Interface mutations in a minibinder against an archaeal thioredoxin-dependent peroxiredoxin

Target peroxiredoxin: MTLPIGSPAPDFEARDQNNKVVRLSDFRGRHVILYFYPKDNTPGCTVEAVGFQHEMNAFKKHKVVVLGVSTDSVASHCGFAKKHKLSFQLLSDEDKKMSKAYDVLGLLGRVIGLAKRVTYVIDKEGLIEEVFTSVSPAEHAKDLALIFSRRK

Starting binder: GDEEFLKIKEFYLKEFDKILDMIADDWSPVLSPEELQKVKEKYLKKAKEEVYAPKKFKSKEELIKFIEKVVKKYANQMMAELEELAKQN

The two are predicted to dock like this:
């Protein structure tokens, strides 16, 4: 129920927690970790976001961009990022366009407004390179950082 | 009779079960599996009781909208209860 590896990652236009417009095309030439999560401020989503923050130096070293996505508002993301001192961008998908295009809402997710915990790794040319659907929030960011460190 | 409507109810409640698992898992860092199971079972039971209650529907679309309203209500109530339980820890 996720997008196929090797297919073009759908483009998007969304606002981050600082109300800045972000497009996928802004990141050509770098790998993008686009991770979807259900909701700001829940314990699991907090553990995951803090884990990504912990690994940010490793991701920057390997020229990897981290983008978190949920259907929460820009204001909610702003509070979430300030509370946990998150320096990577959190994209607001209130209209669910990104979550629908990336097939992370399932049947009832569209009604309830909760994206599934799915991570896409998008390559430097904008193609889906990896998809992770069974992630441990506590270990996910560390596992991804190891994957990129082992590439060189 | 309404065997097709029964299949729709069963399908949506199976999908709702998966959503409740996803919600419960998100509190696993701070709530025990026993607490999570108890709260999940409570709201799944409430949704089943309301969805299977005798009620006439004019169309598949009307039934689906009703189910969606019911599951949205109980997902929201479950998240609120989980949040409250987490404050006690």
């Amino acid at each position: 129920m996720t997008l196929p590896i090797g297919s073009p990652a759908p483009d998007f236009e969304a606002r981050d927690q600082n109300n800045k417009v972000v497009r996928l095309s802004d990141f050509r030439g770098r790998h993008v970790i686009l991770y979807f999560y259900p909701k700001d401020n829940t314990p699991g989503c907090t553990v995951e976001a803090v884990g990504f923050q912990h690994e940010m130096n490793a991701f920057k070293k390997h020229k990897v961009v981290v983008l978190g996505v949920s259907t929460d508002s820009v204001a909610s993301h702003c509070g979430f990022a300030k509370k946990h001192k998150l320096s990577f961008q959190l994209l607001s998908d209130e209209d669910k366009k990104m979550s629908k295009a990336y097939d992370v809402l399932g049947l009832l997710g569209r009604v309830i407004g909760l994206a599934k915990r799915v991570t896409y790794v998008i390559d430097k040319e904008g193609l889906i390179e990896e998809v992770f659907t069974s992630v441990s929030p506590a270990e996910h960011a560390k596992d991804l950082a190891l994957i990129f460190s082992r590439r060189k | 009779g309404d065997e097709e409507f029964l299949k729709i109810k069963e399908f949506y409640l199976k999908e709702f079960d998966k959503i409740l698992d996803m919600i419960a898992d998100d509190w696993s860092p701070v709530l025990s599996p026993e607490e999570l199971q108890k709260v999940k079972e409570k709201y799944l039971k409430k949704a089943k009781e309301e969805v299977y209650a005798p009620k006439k529907f004019k169309s598949k679309e009307e039934l689906i909208k009703f189910i969606e309203k019911v599951v949205k209500k109980y997902a929201n109530q479950m998240m609120a209860e989980l949040e409250e339980l987490a404050k006690q820890n």

The site has two parts. A hydrophobic patch of target Leu107, Leu108, Val111, Ile112 and Leu114 meets binder helices 1 and 3. Target Thr42 to Val47 meets the end of helix 1 and the following loop, where binder Asp26 makes hydrogen bonds and a salt bridge to target Arg117. All structures and binding effects are computed estimates that await experimental confirmation. Each variant is compared with the parent sequence, the best design so far.

The predicted outcome of Tyr12 to Arg, Glu68 to Tyr and Lys72 to Gly is a large loss of binding. In helix 1, Tyr12 rests against target Leu107 and Leu108, whereas Arg12 finds no stable partner. In helix 3, Tyr68 retains target Val111, but Gly72 only grazes it. Binder Phe16 and Val71 also lose target Leu108, suggesting that packing loosens across the patch.

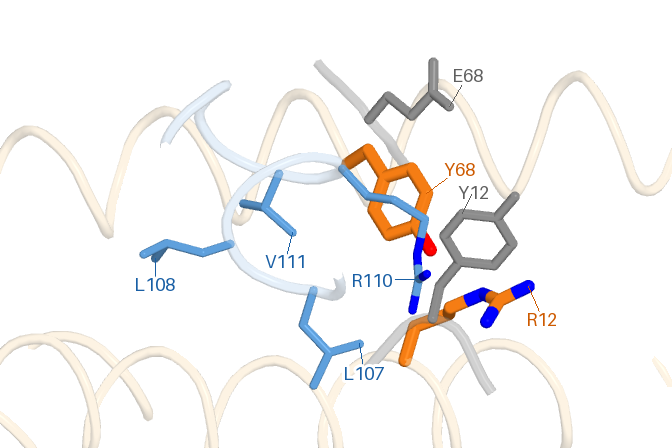
Glu68 to Tyr and Tyr12 to Arg, with old side chains gray, new ones orange, and target Leu107, Leu108 and Val111 blue. In every panel, a dashed line is a polar contact in that particular model; only those that persist from model to model count as bonds in the text.

Owing to Glu15 to Pro, Ile19 to Leu and Met79 to Glu, the modelled complex weakens. Leu19 preserves the contacts with target Leu108 and Ile112, but Pro15 nearly loses Leu108 and may disturb helix 1. In helix 3, Glu79 trades packing against target Leu114 for a salt bridge to target Lys39.

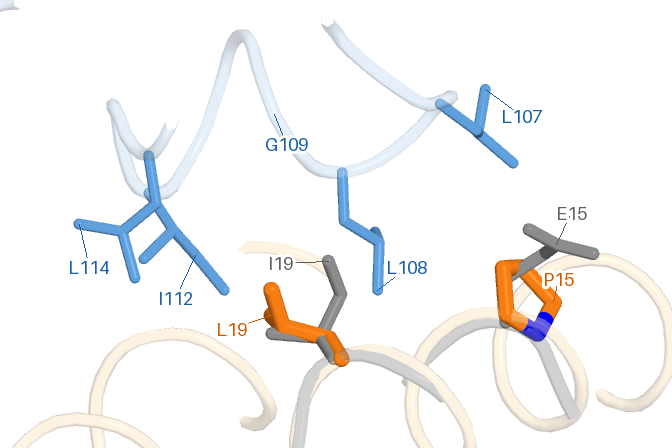
Ile19 to Leu and Glu15 to Pro beside target Leu107, Leu108 and Ile112.

With Met22 to Val, Asp26 to Asn and Val71 to Ala, predicted affinity is lower. The shorter Val22 retains target Pro38 but loses Leu114 and Lys116, while Ala71 still reaches target Leu108. Neutral Asn26 replaces the salt bridge to target Arg117 with a hydrogen bond and gives up those to target Thr42 and Cys45.

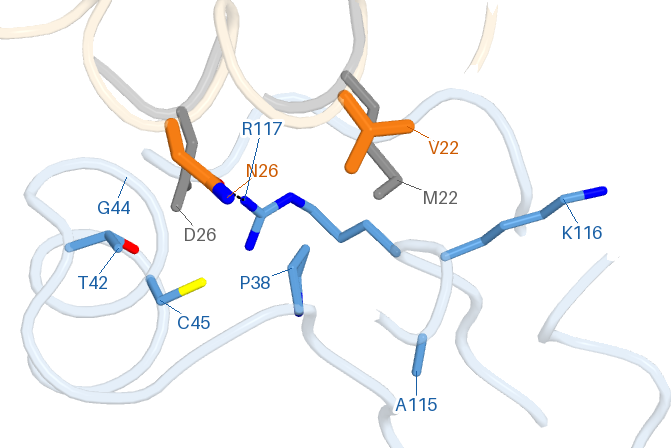
Asp26 to Asn and Met22 to Val beside target Pro38, Thr42 and Arg117.

The computed result of Phe11 to Ala, Val30 to Ile and Glu68 to Asp is weaker engagement. Ile30 in the loop and Asp68 keep their respective target partners, Pro43 and Val111. Removing the Phe11 ring leaves little contact there with target Leu107, and binder Pro29 loses target Val47; either could contribute.

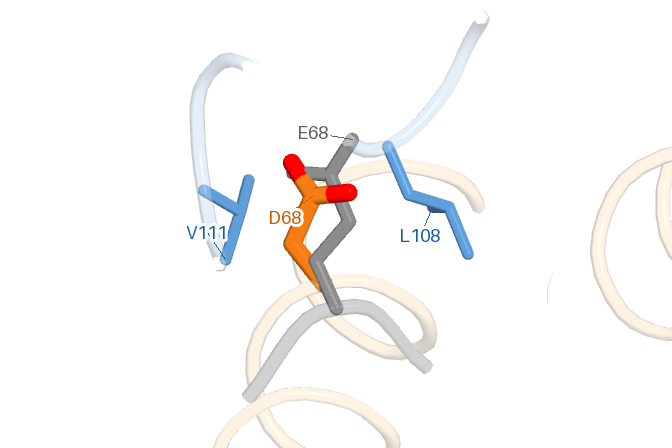
Glu68 to Asp beside target Leu108 and Val111.

Owing to Tyr12 to Arg, Glu15 to Asp and Ile23 to Leu, the complex is predicted to weaken greatly. Arg12 again loses both target leucines, suggesting that a charged group substitutes poorly for the ring. Asp15 shifts from target Leu108 to Leu107, and Leu23 from target Leu114 to Leu108 and Ile112.

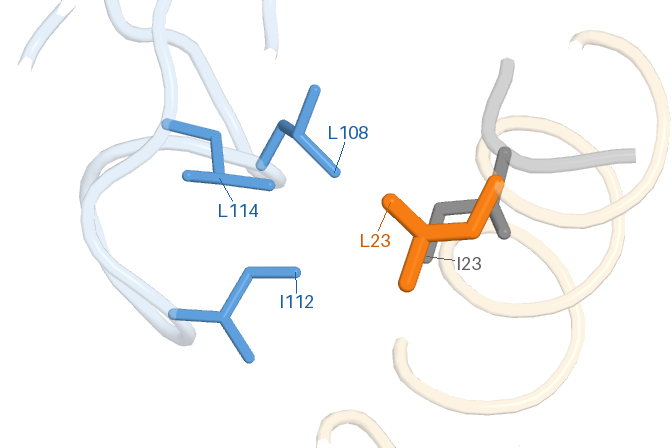
Ile23 to Leu beside target Leu108, Ile112 and Leu114.

The variant with Tyr12 to Phe, Pro29 to Lys and Glu68 to Asp has lower computed affinity. Phe12 and Asp68 preserve the earlier contacts. Pro29 fits against target Pro43, Gly44 and Val47, whereas flexible Lys29 only brushes the surface, making the loop a plausible source of the loss.

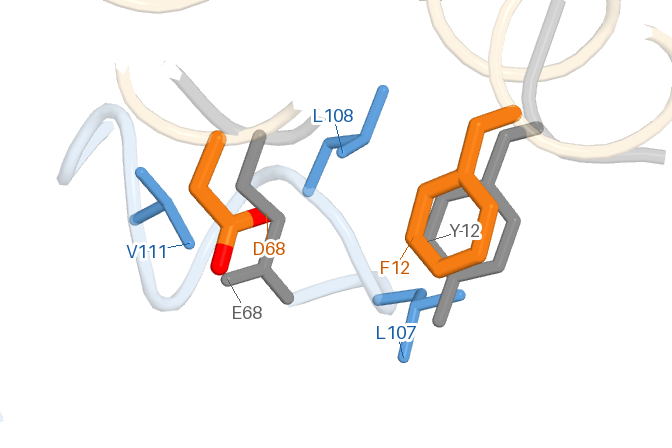
Tyr12 to Phe and Glu68 to Asp beside target Leu107, Leu108 and Val111.

The predicted outcome of Phe11 to Thr, Lys18 to Asp and Ile19 to Trp is improved binding. Ile19 contacts only target Leu108 and Ile112, while the broad indole also reaches Gly109, Leu114, Ala115 and Lys116. Binder Glu15 gains a hydrogen bond to the target Leu107 backbone. Thr11 largely releases that leucine, and position 18 has no stable contact before or after, so Trp19 is a likely contributor, though it is not tested alone. All three mutations enter the parent sequence.

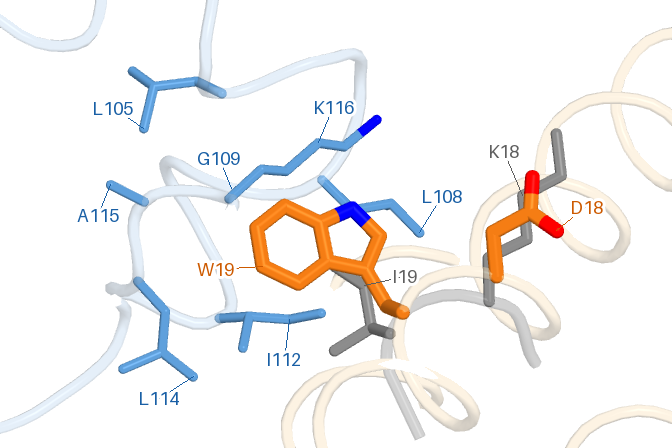
Ile19 to Trp and Lys18 to Asp with target Leu108, Ile112, Leu114 and Lys116.

Owing to Met22 to Trp, Trp27 to Val and Ala75 to Phe, the modelled complex weakens sharply. Val27 scarcely reaches target Thr42 and Pro43, which Trp27 covers. Trp22 touches more target residues than Met22, and Phe75 retains target Ile112, but binder Trp19 loses target Leu108 and Gly109. The added bulk may displace that ring.

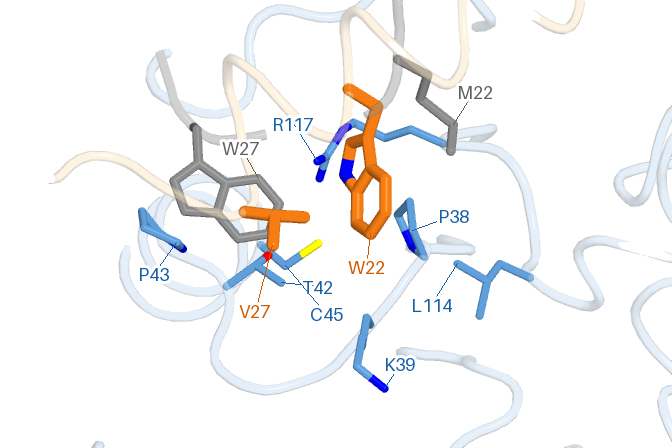
Met22 to Trp and Trp27 to Val beside target Pro38, Thr42 and Pro43.

With Tyr12 to Ile, Trp19 to Met and Glu68 to Trp, expected affinity is far lower. Ile12 makes little contact with the target leucines, Met19 reaches only target Leu108 and Ile112, and Trp68 forfeits the salt bridge that Glu68 now makes with target Arg110. Binder Glu15 also loses its hydrogen bonds to the target backbone.

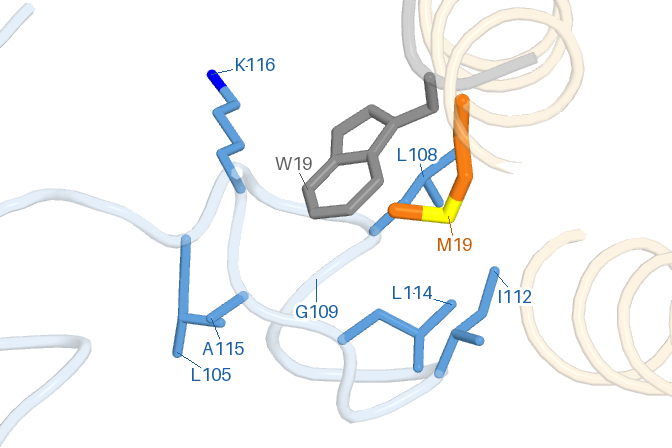
Trp19 to Met beside target Leu108, Ile112 and Leu114.

The computed effect of Thr11 to Ile, Trp19 to Ile and Asp26 to Asn is a loss of binding. Position 11 remains peripheral, while Ile19 returns to its smaller footprint. Asn26 again lacks the salt bridge to target Arg117 and the hydrogen bonds to target Thr42 and Cys45, so both parts of the site lose contacts.

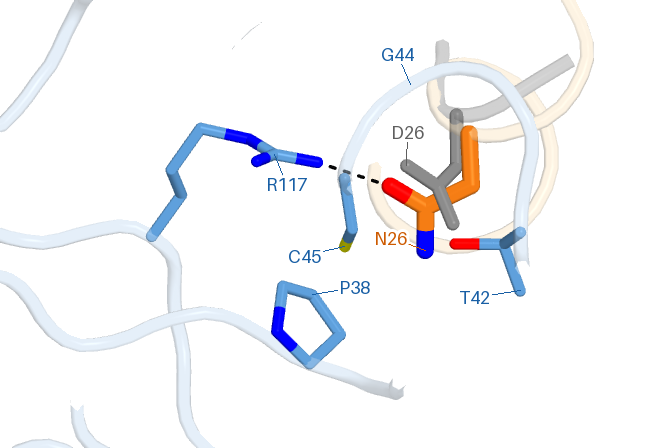
Asp26 to Asn beside target Thr42, Gly44, Cys45 and Arg117.

Owing to Tyr12 to Asn, Phe16 to Leu and Asp26 to Ser, the predicted complex weakens. Asn12 and Leu16 only skim the hydrophobic patch that the two rings cover. Ser26 keeps the main-chain hydrogen bond with target Gly44 and hydrogen-bonds to target Arg117, but has no charge to pair with it.

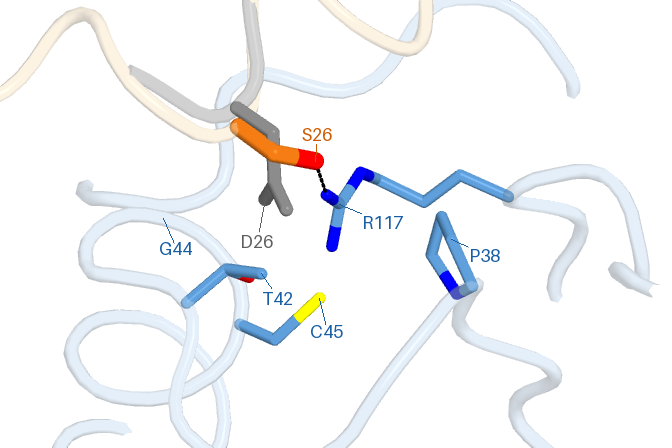
Asp26 to Ser beside target Thr42, Gly44 and Arg117.

The variant with Glu15 to Ile, Trp19 to Tyr and Trp27 to Tyr has much lower modelled affinity. The nonpolar Ile15 side chain cannot hydrogen-bond to the backbone of target Leu107 and Leu108. Tyr19 gains a hydrogen bond to the target Leu114 backbone but loses Ala115 and Lys116. Tyr27 retains target Thr42 and Pro43.

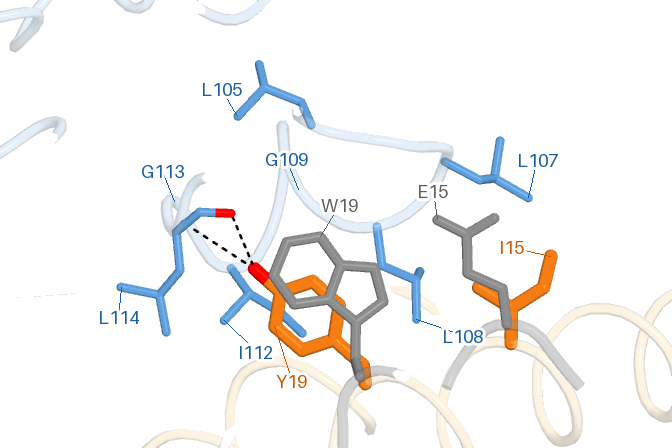
Trp19 to Tyr and Glu15 to Ile beside target Leu107, Leu108 and Leu114.

The predicted outcome of Glu15 to Asp, Trp27 to Asp and Glu68 to Ser is a large loss of engagement. Asp15 keeps the hydrogen bonds to the target backbone and adds a salt bridge to target Lys116. However, Asp27 gives up nearly all packing against target Thr42 and Pro43, and Ser68 loses the salt bridge to target Arg110. These losses probably outweigh the new interaction.

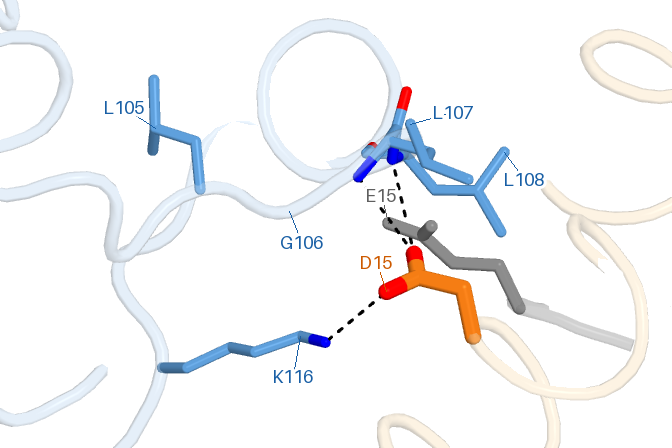
Glu15 to Asp beside target Leu107, Leu108 and Lys116.

Owing to Glu15 to Asp, Phe16 to Leu and Val71 to Ala, the modelled complex strengthens. Asp15 again pairs with target Lys116 while holding the target backbone, now with binder Trp27 and Glu68 intact. Leu16 loses target Ile112, but both it and Ala71 retain Leu108, and binder Trp19 gains target Leu105. The smaller side chains may together allow a closer fit, although their separate effects are unresolved. All three mutations enter the parent sequence.

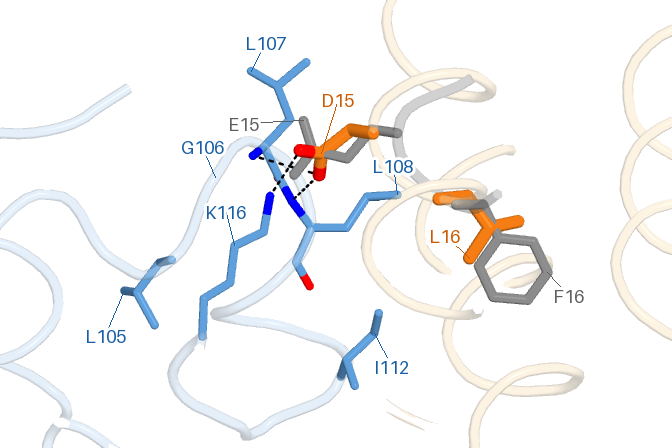
Glu15 to Asp and Phe16 to Leu beside target Leu107, Leu108, Ile112 and Lys116.

With Asp25 to Ile, Asp26 to Tyr and Pro29 to Thr, predicted affinity is far lower. Ile25 reaches target Pro137 from a position previously without stable contact. Tyr26 packs more widely but sacrifices the salt bridge to target Arg117 and the hydrogen bonds to target Thr42 and Cys45. Thr29 retains little of the proline's packing.

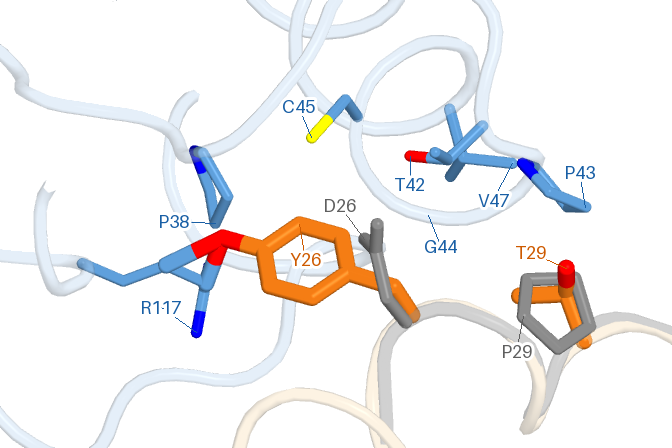
Asp26 to Tyr and Pro29 to Thr beside target Pro43, Gly44, Val47 and Arg117.

The best design carries Phe11 to Thr, Glu15 to Asp, Phe16 to Leu, Lys18 to Asp, Ile19 to Trp and Val71 to Ala. Its interface is confidently modelled, and it is predicted to bind far better than the starting binder.

Final binder: GDEEFLKIKETYLKDLDDWLDMIADDWSPVLSPEELQKVKEKYLKKAKEEVYAPKKFKSKEELIKFIEKVAKKYANQMMAELEELAKQN

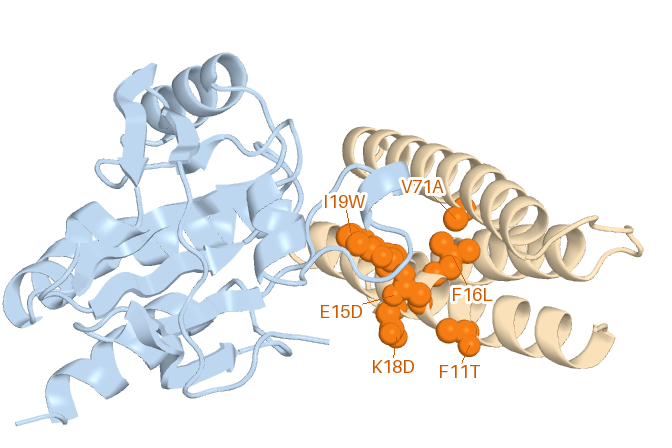
The final complex, with the target pale blue, the binder pale orange and the mutated side chains as orange spheres.

At the target's hydrophobic patch, the predictions favor tryptophan at binder position 19, an aromatic ring at 12, and a carboxylate at 15 that bonds to the target backbone, with aspartate also able to pair with target Lys116. Smaller nonpolar residues at binder positions 16 and 71 suit this combination, and Glu68 complements target Arg110. At the other part of the site, they favor binder Asp26 for its charge and hydrogen bonds, with Met22, Trp27 and Pro29 packing around it. They disfavor variants with arginine at 12, smaller residues at 19 or 27, neutral residues at 26, or no proline at 29. Because every variant combines mutations, these preferences are inferences from recurring patterns.